# Side-chain swaps in a minibinder for a Hint domain protein

An exposed β-strand offers a binder backbone hydrogen bonds, but the side chains around it can make conflicting demands. At this site on a Hedgehog/Intein (Hint) domain-containing protein from Alphaproteobacteria, leucines and aromatic rings lie among charged and polar groups. A binder has to cover the greasy surface without leaving those groups buried and unpaired.

Target sequence: MDLEQLLSLGAAVSRELKEKAPAAAVPAAEPAAAPAVARRPARDRDAAEPWTFPGFSGDARVMTSFGELPIKALRLRDPLRTPDGSYAPVQWIDRLNLDEGFLHGRPDAQPVCIAAGALGQDRPKNEFLLSPHQQVATNDLRFRQEFRSARDLTGRPGIMRRPETVVSYYMFHCGRPVTVMVEGVWMRVEP

Starting minibinder, 63 residues: MVIIYIIVEPRNFPRLYEIVSRLTHEGLIADVWVRPREDGRYEFVLETPNGLPEEDLEEMRRV

Structure prediction before any mutation:
Amino acid sequence: MDLEQLLSLGAAVSRELKEKAPAAAVPAAEPAAAPAVARRPARDRDAAEPWTFPGFSGDARVMTSFGELPIKALRLRDPLRTPDGSYAPVQWIDRLNLDEGFLHGRPDAQPVCIAAGALGQDRPKNEFLLSPHQQVATNDLRFRQEFRSARDLTGRPGIMRRPETVVSYYMFHCGRPVTVMVEGVWMRVEP
Amino acid sequence: MVIIYIIVEPRNFPRLYEIVSRLTHEGLIADVWVRPREDGRYEFVLETPNGLPEEDLEEMRRV
């Protein structure tokens, strides 16, 4: 029995599982599944409701009291650097994996890539991927904090969507709204 | 490892995710995948070390 073909939870009264957990739907060509009609535009209506989950690639590095760590290596209570030089402990960590079929049907969840230097002052030093909904500081925080979603930054040189076949978004927060540094860029994280 | 499947309407995705996120924080869920179904709903694939308590399953089914 194939896990992917098994059991919805509704019928999951039969929780006997086959083993397989196929991540890769190569659902190729469901072109005909789109009735020649507006089925595609249904995605446009959903795009008026943009992807609302924040997050980062797990390879993006966040500044802690111990130096930069990949976000995938964060643990609860790790102390994250904030703009005033203090530290906020991590209180919540999640990961959400989106397979190819999901991303095909909902391209607004595809990540944004911020290229090295794309935000000025050599920020970031390395390119990284993040959720289109992730709130990013666009300026020096000395005067006021200005955050824009990564999606809203697309169109600037070096900031564009990067379609992926599979995406894992790592999400975290410190129990309250805080600003933390990811790849040299200030980022807002909230409960 | 016990794999649990939860099917959700797209509009209820955020509500289901909130429950899944809590259970992940409690250590009951190790990983989460989301994939489409042919009927237009989403399927959450939950990798759990030891399955989930029935009360949590019922909570998710009510979404």

Nothing was tested at the bench; all structures and binding outcomes were computed.

At the start, the binder's second strand paired with the target backbone at N97 and D99, while its first helix lay against target F53, W92 and D94. Each design below was made from, and compared with, the best one up to that point, called the parent.

## P36L

With P36L in place, the binder was predicted to outbind the parent. In the second strand, proline had rested against target G101 and F102. Leucine kept F102 and reached G105 on the same helix. The binder also shifted, bringing its I4 to target V26, its V34 to target L96 and its R41 into a salt bridge with target E30. Leucine's longer reach and freer backbone may both have helped. P36L was carried forward.

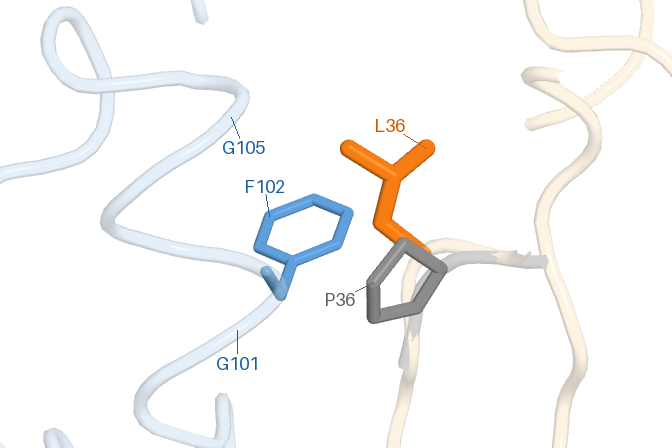
P36L beside target G101, F102 and G105, with the old side chain in gray, the new one in orange and target residues in blue. These views use one predicted model apiece and draw its polar contacts as dashes; a bond that most other predictions lack is treated as absent in the text.

## S21N

The S21N variant was modelled as a far worse binder than the parent. Serine, in the first helix, had hydrogen-bonded to target W92 and D94 while nestling against the tryptophan. With asparagine, the binder could not be placed reliably. Asparagine can also form hydrogen bonds, so its extra size or different geometry was the likely problem.

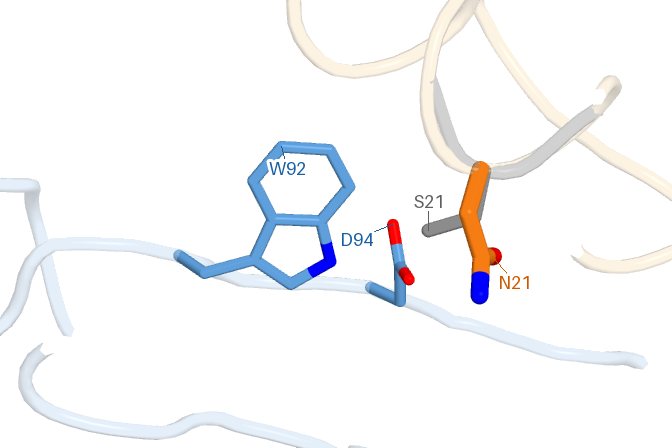
S21N overlaid on the parent's pose, with target W92 and D94.

## R35H

The binder bearing R35H underperformed the parent in the prediction. This second-strand arginine had leaned on target D99, and histidine made a hydrogen bond there instead. However, the binder moved, its I4 and L57 left target V26, and its R41 lost the bridge to target E30. The new bond apparently did not make up for these changes.

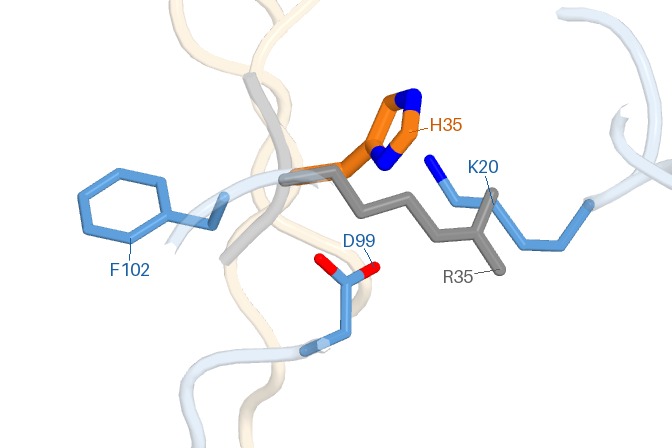
R35H with target K20, D99 and F102.

## D31H

With D31H in place, predicted binding fell far below the parent's. The second-strand aspartate had formed a salt bridge with target R95 and a hydrogen bond with target N97. The variant gave no trustworthy arrangement of the complex, plausibly because histidine is bulkier and has no negative charge to offer arginine.

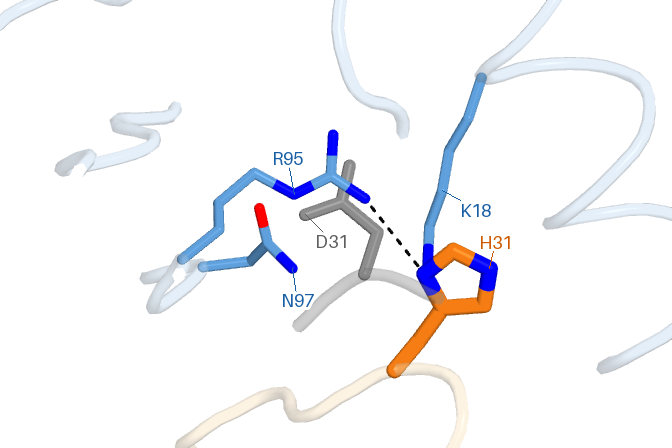
D31H with target K18, R95 and N97.

## W33F

The W33F variant was computed to be a much poorer binder than the parent. From the second strand, tryptophan had spread across target L17, N97, L98, D99 and V166. Phenylalanine retained only N97, and binder I4 and L57 came away from target V26. Being aromatic was evidently not enough, and the breadth of the indole ring probably mattered.

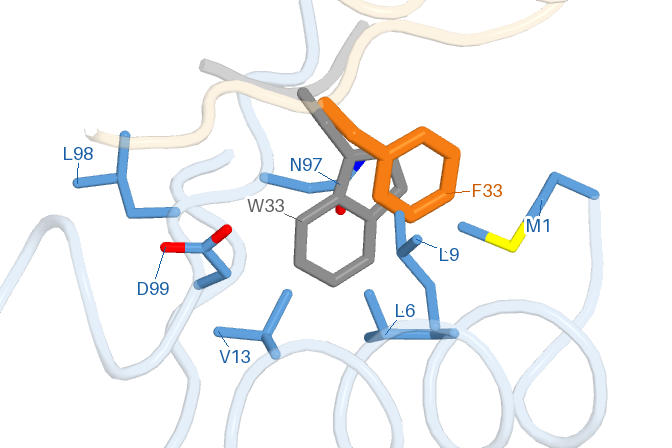
W33F with target residues including N97, L98 and D99.

## V45F

The binder bearing V45F was predicted to trail the parent by a wide margin. Valine in the third strand had touched target L17, whereas phenylalanine met target V13. Binder R35 gained a salt bridge to target D99, but binder I4 and L57 lost target V26. The large ring may have forced a less favorable fit against the target helix.

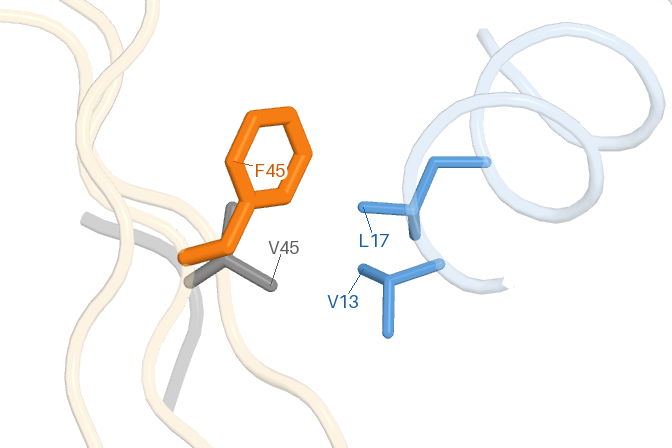
V45F with target V13 and L17.

## V34L

With V34L in place, the binder was predicted to outbind the parent by a large margin. Valine had contacted target L96, L98 and F102 from the second strand. Leucine traded L96 for W51, kept the others and preserved the backbone hydrogen bond to target N97. Its extra length probably filled this hydrophobic patch better, even though binder R41 and L57 parted from target E30 and V26, respectively. The parent now carried P36L+V34L.

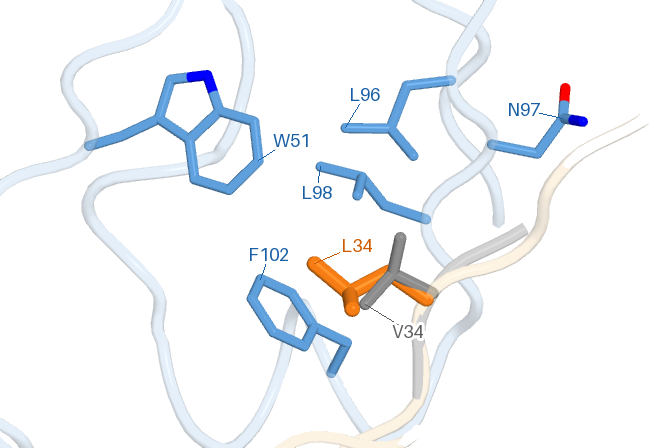
V34L with target W51, L96, N97, L98 and F102.

## L57V

The L57V variant was about as good a binder as the parent in the model. Neither side chain held a lasting contact with the target from this spot in the second helix, so the shorter one presumably had little to lose. The parent kept leucine.

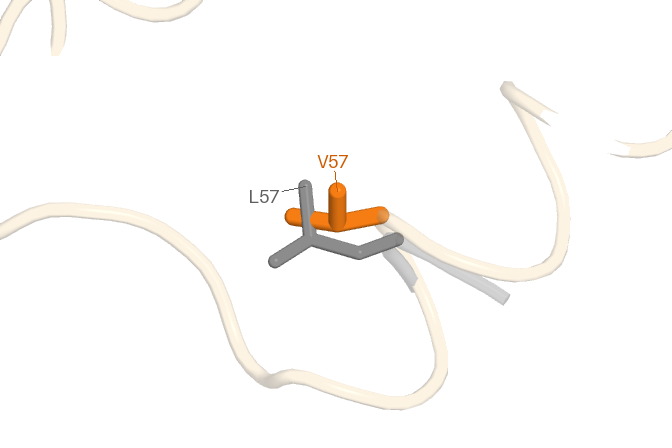
L57V, with no target residue near enough to draw.

## A30W

The binder bearing A30W was predicted to perform like the parent. Alanine in the second strand had only grazed target R95, while tryptophan lay against target L6, G10 and S14. Touching more of the target brought no clear benefit, and the swap was not kept.

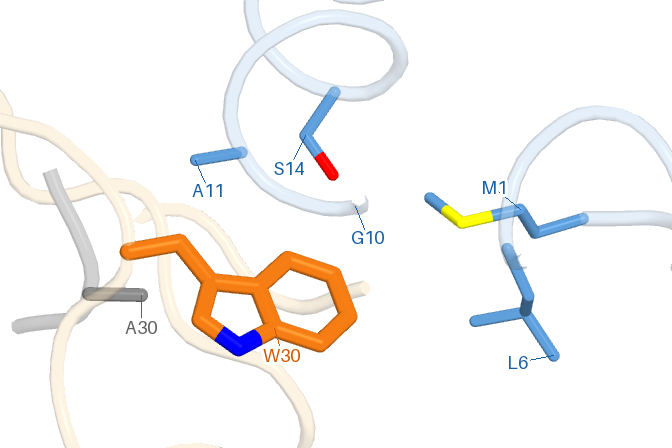
A30W with target residues including L6, G10 and S14.

## V2I

With V2I in place, the binder roughly matched the parent in computed binding. This first-strand swap exchanged one β-branched hydrophobic residue for another, and neither engaged the target consistently. Valine stayed.

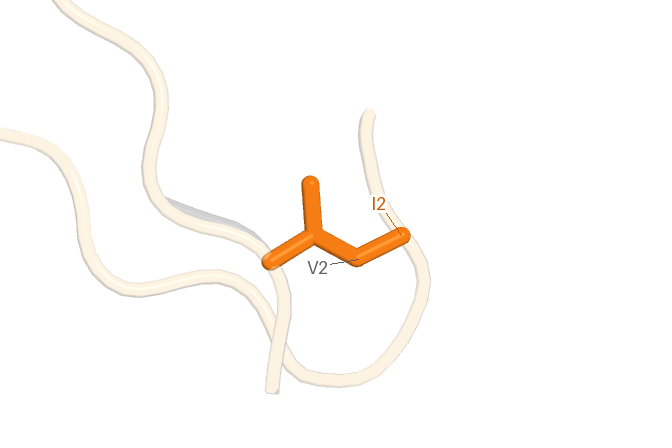
V2I, with no target residue within drawing range.

## R62V

The R62V variant was expected to bind about as well as the parent. Neither residue had a stable target partner from the second helix. As the pose adjusted, target R106 exchanged a hydrogen bond with binder Y42 for one with the backbone of binder G40, possibly an even trade. The parent was unchanged.

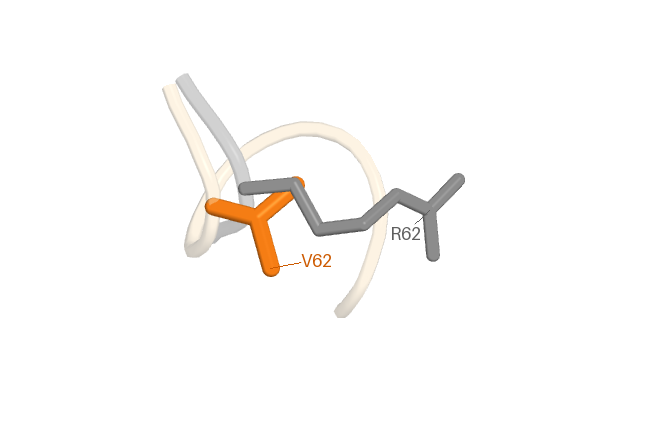
R62V, with no target residue close enough to show.

## F13D

The binder bearing F13D fell far short of the parent in the prediction. Phenylalanine in the first helix had sat against target W51 and F53, and aspartate made no persistent contact. A small, charged group is a poor partner for these rings, which likely explains the drop. A new hydrogen bond from binder N12 to target T52 did not compensate.

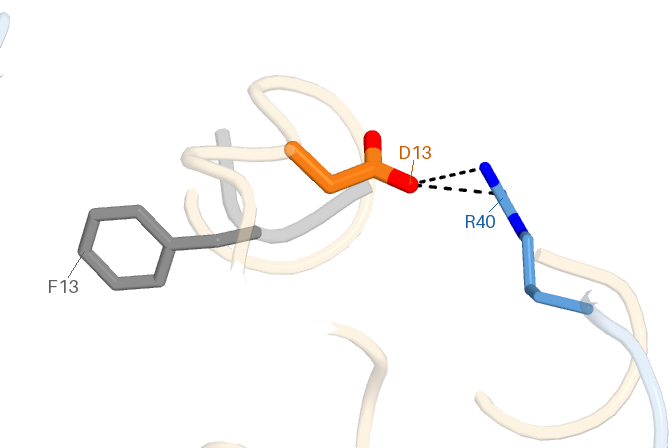
F13D with target R40.

## D31M

With D31M in place, the modelled binder did far worse than the parent. Methionine merely brushed target R95 and N97, without the aspartate's salt bridge or hydrogen bond. Histidine had also fared badly here, and the same result from such different side chains suggested that the carboxylate itself was important.

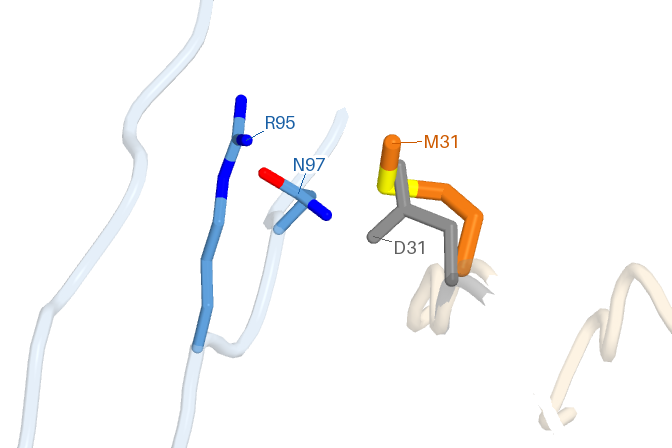
D31M with target R95 and N97.

## Y5R

The Y5R variant was on a par with the parent in predicted binding. Tyrosine in the first strand had touched target A28, and arginine found no regular partner. That contact seemed to contribute little, and the swap was not carried forward.

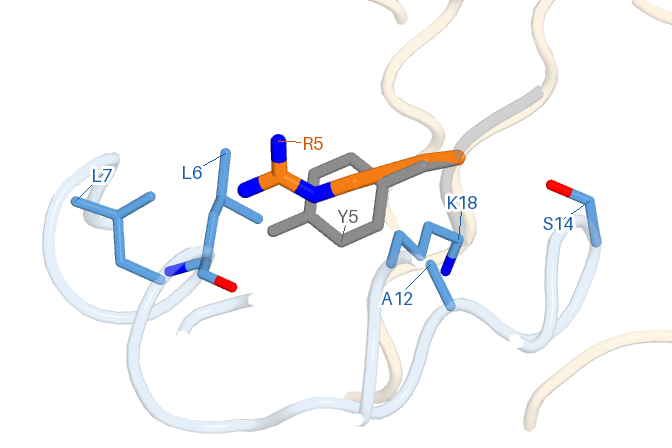
Y5R with target L6, L7, A12, S14 and K18.

## F44V

The binder bearing F44V outperformed the parent in the model. Neither residue at this third-strand position made sustained contact with the target, so direct contacts did not explain the gain. The pose shifted, with binder F13 exchanging target W51 for L96 and binder Y17 reaching target M171. A smaller side chain may have let the first helix settle differently. F44V was kept.

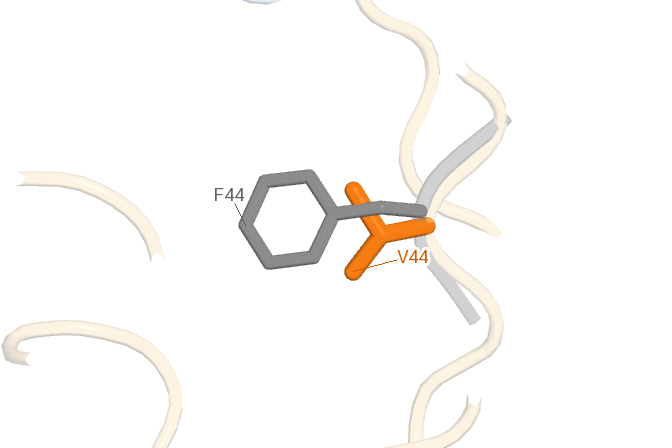
F44V, with no target residue near enough to appear.

## P36L+V34L+F44V

The best design overall combined P36L+V34L+F44V. It was predicted to bind far better than the start, and its interface was modelled with confidence.

Final sequence: MVIIYIIVEPRNFPRLYEIVSRLTHEGLIADVWLRLREDGRYEVVLETPNGLPEEDLEEMRRV

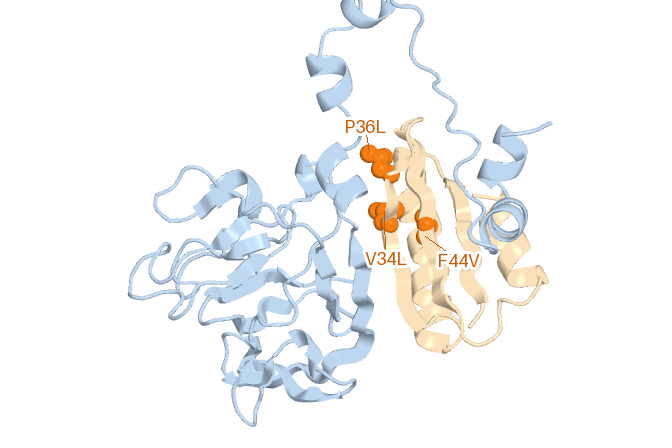
The whole final complex, with the target in pale blue, the binder in pale orange and side chains that differ from the start as orange spheres.

## What this target wants

The predictions favored a binder whose second strand paired with the target backbone at N97 and D99, through binder V32 and L34. Along that strand, they favored aspartate at 31 for target R95 and N97, a broad tryptophan at 33, leucine at 34 for target W51, L98 and F102, and leucine at 36 against the target helix bearing F102.

On the binder's first helix, the preferred design had aromatic F13 against target F53 and small, polar S21 bonded to target W92 and D94. Binder Y17 and H25 also lined this face, though neither was varied. Away from the interface, valine was favored over phenylalanine at binder position 44.

The predictions argued against removing the binder's charge at 31, shrinking the ring at 33, putting an acid at 13 or adding bulk at 21 or 45. They also preferred arginine to histidine at 35. The swaps tried at 2, 5, 30, 57 and 62 made little computed difference.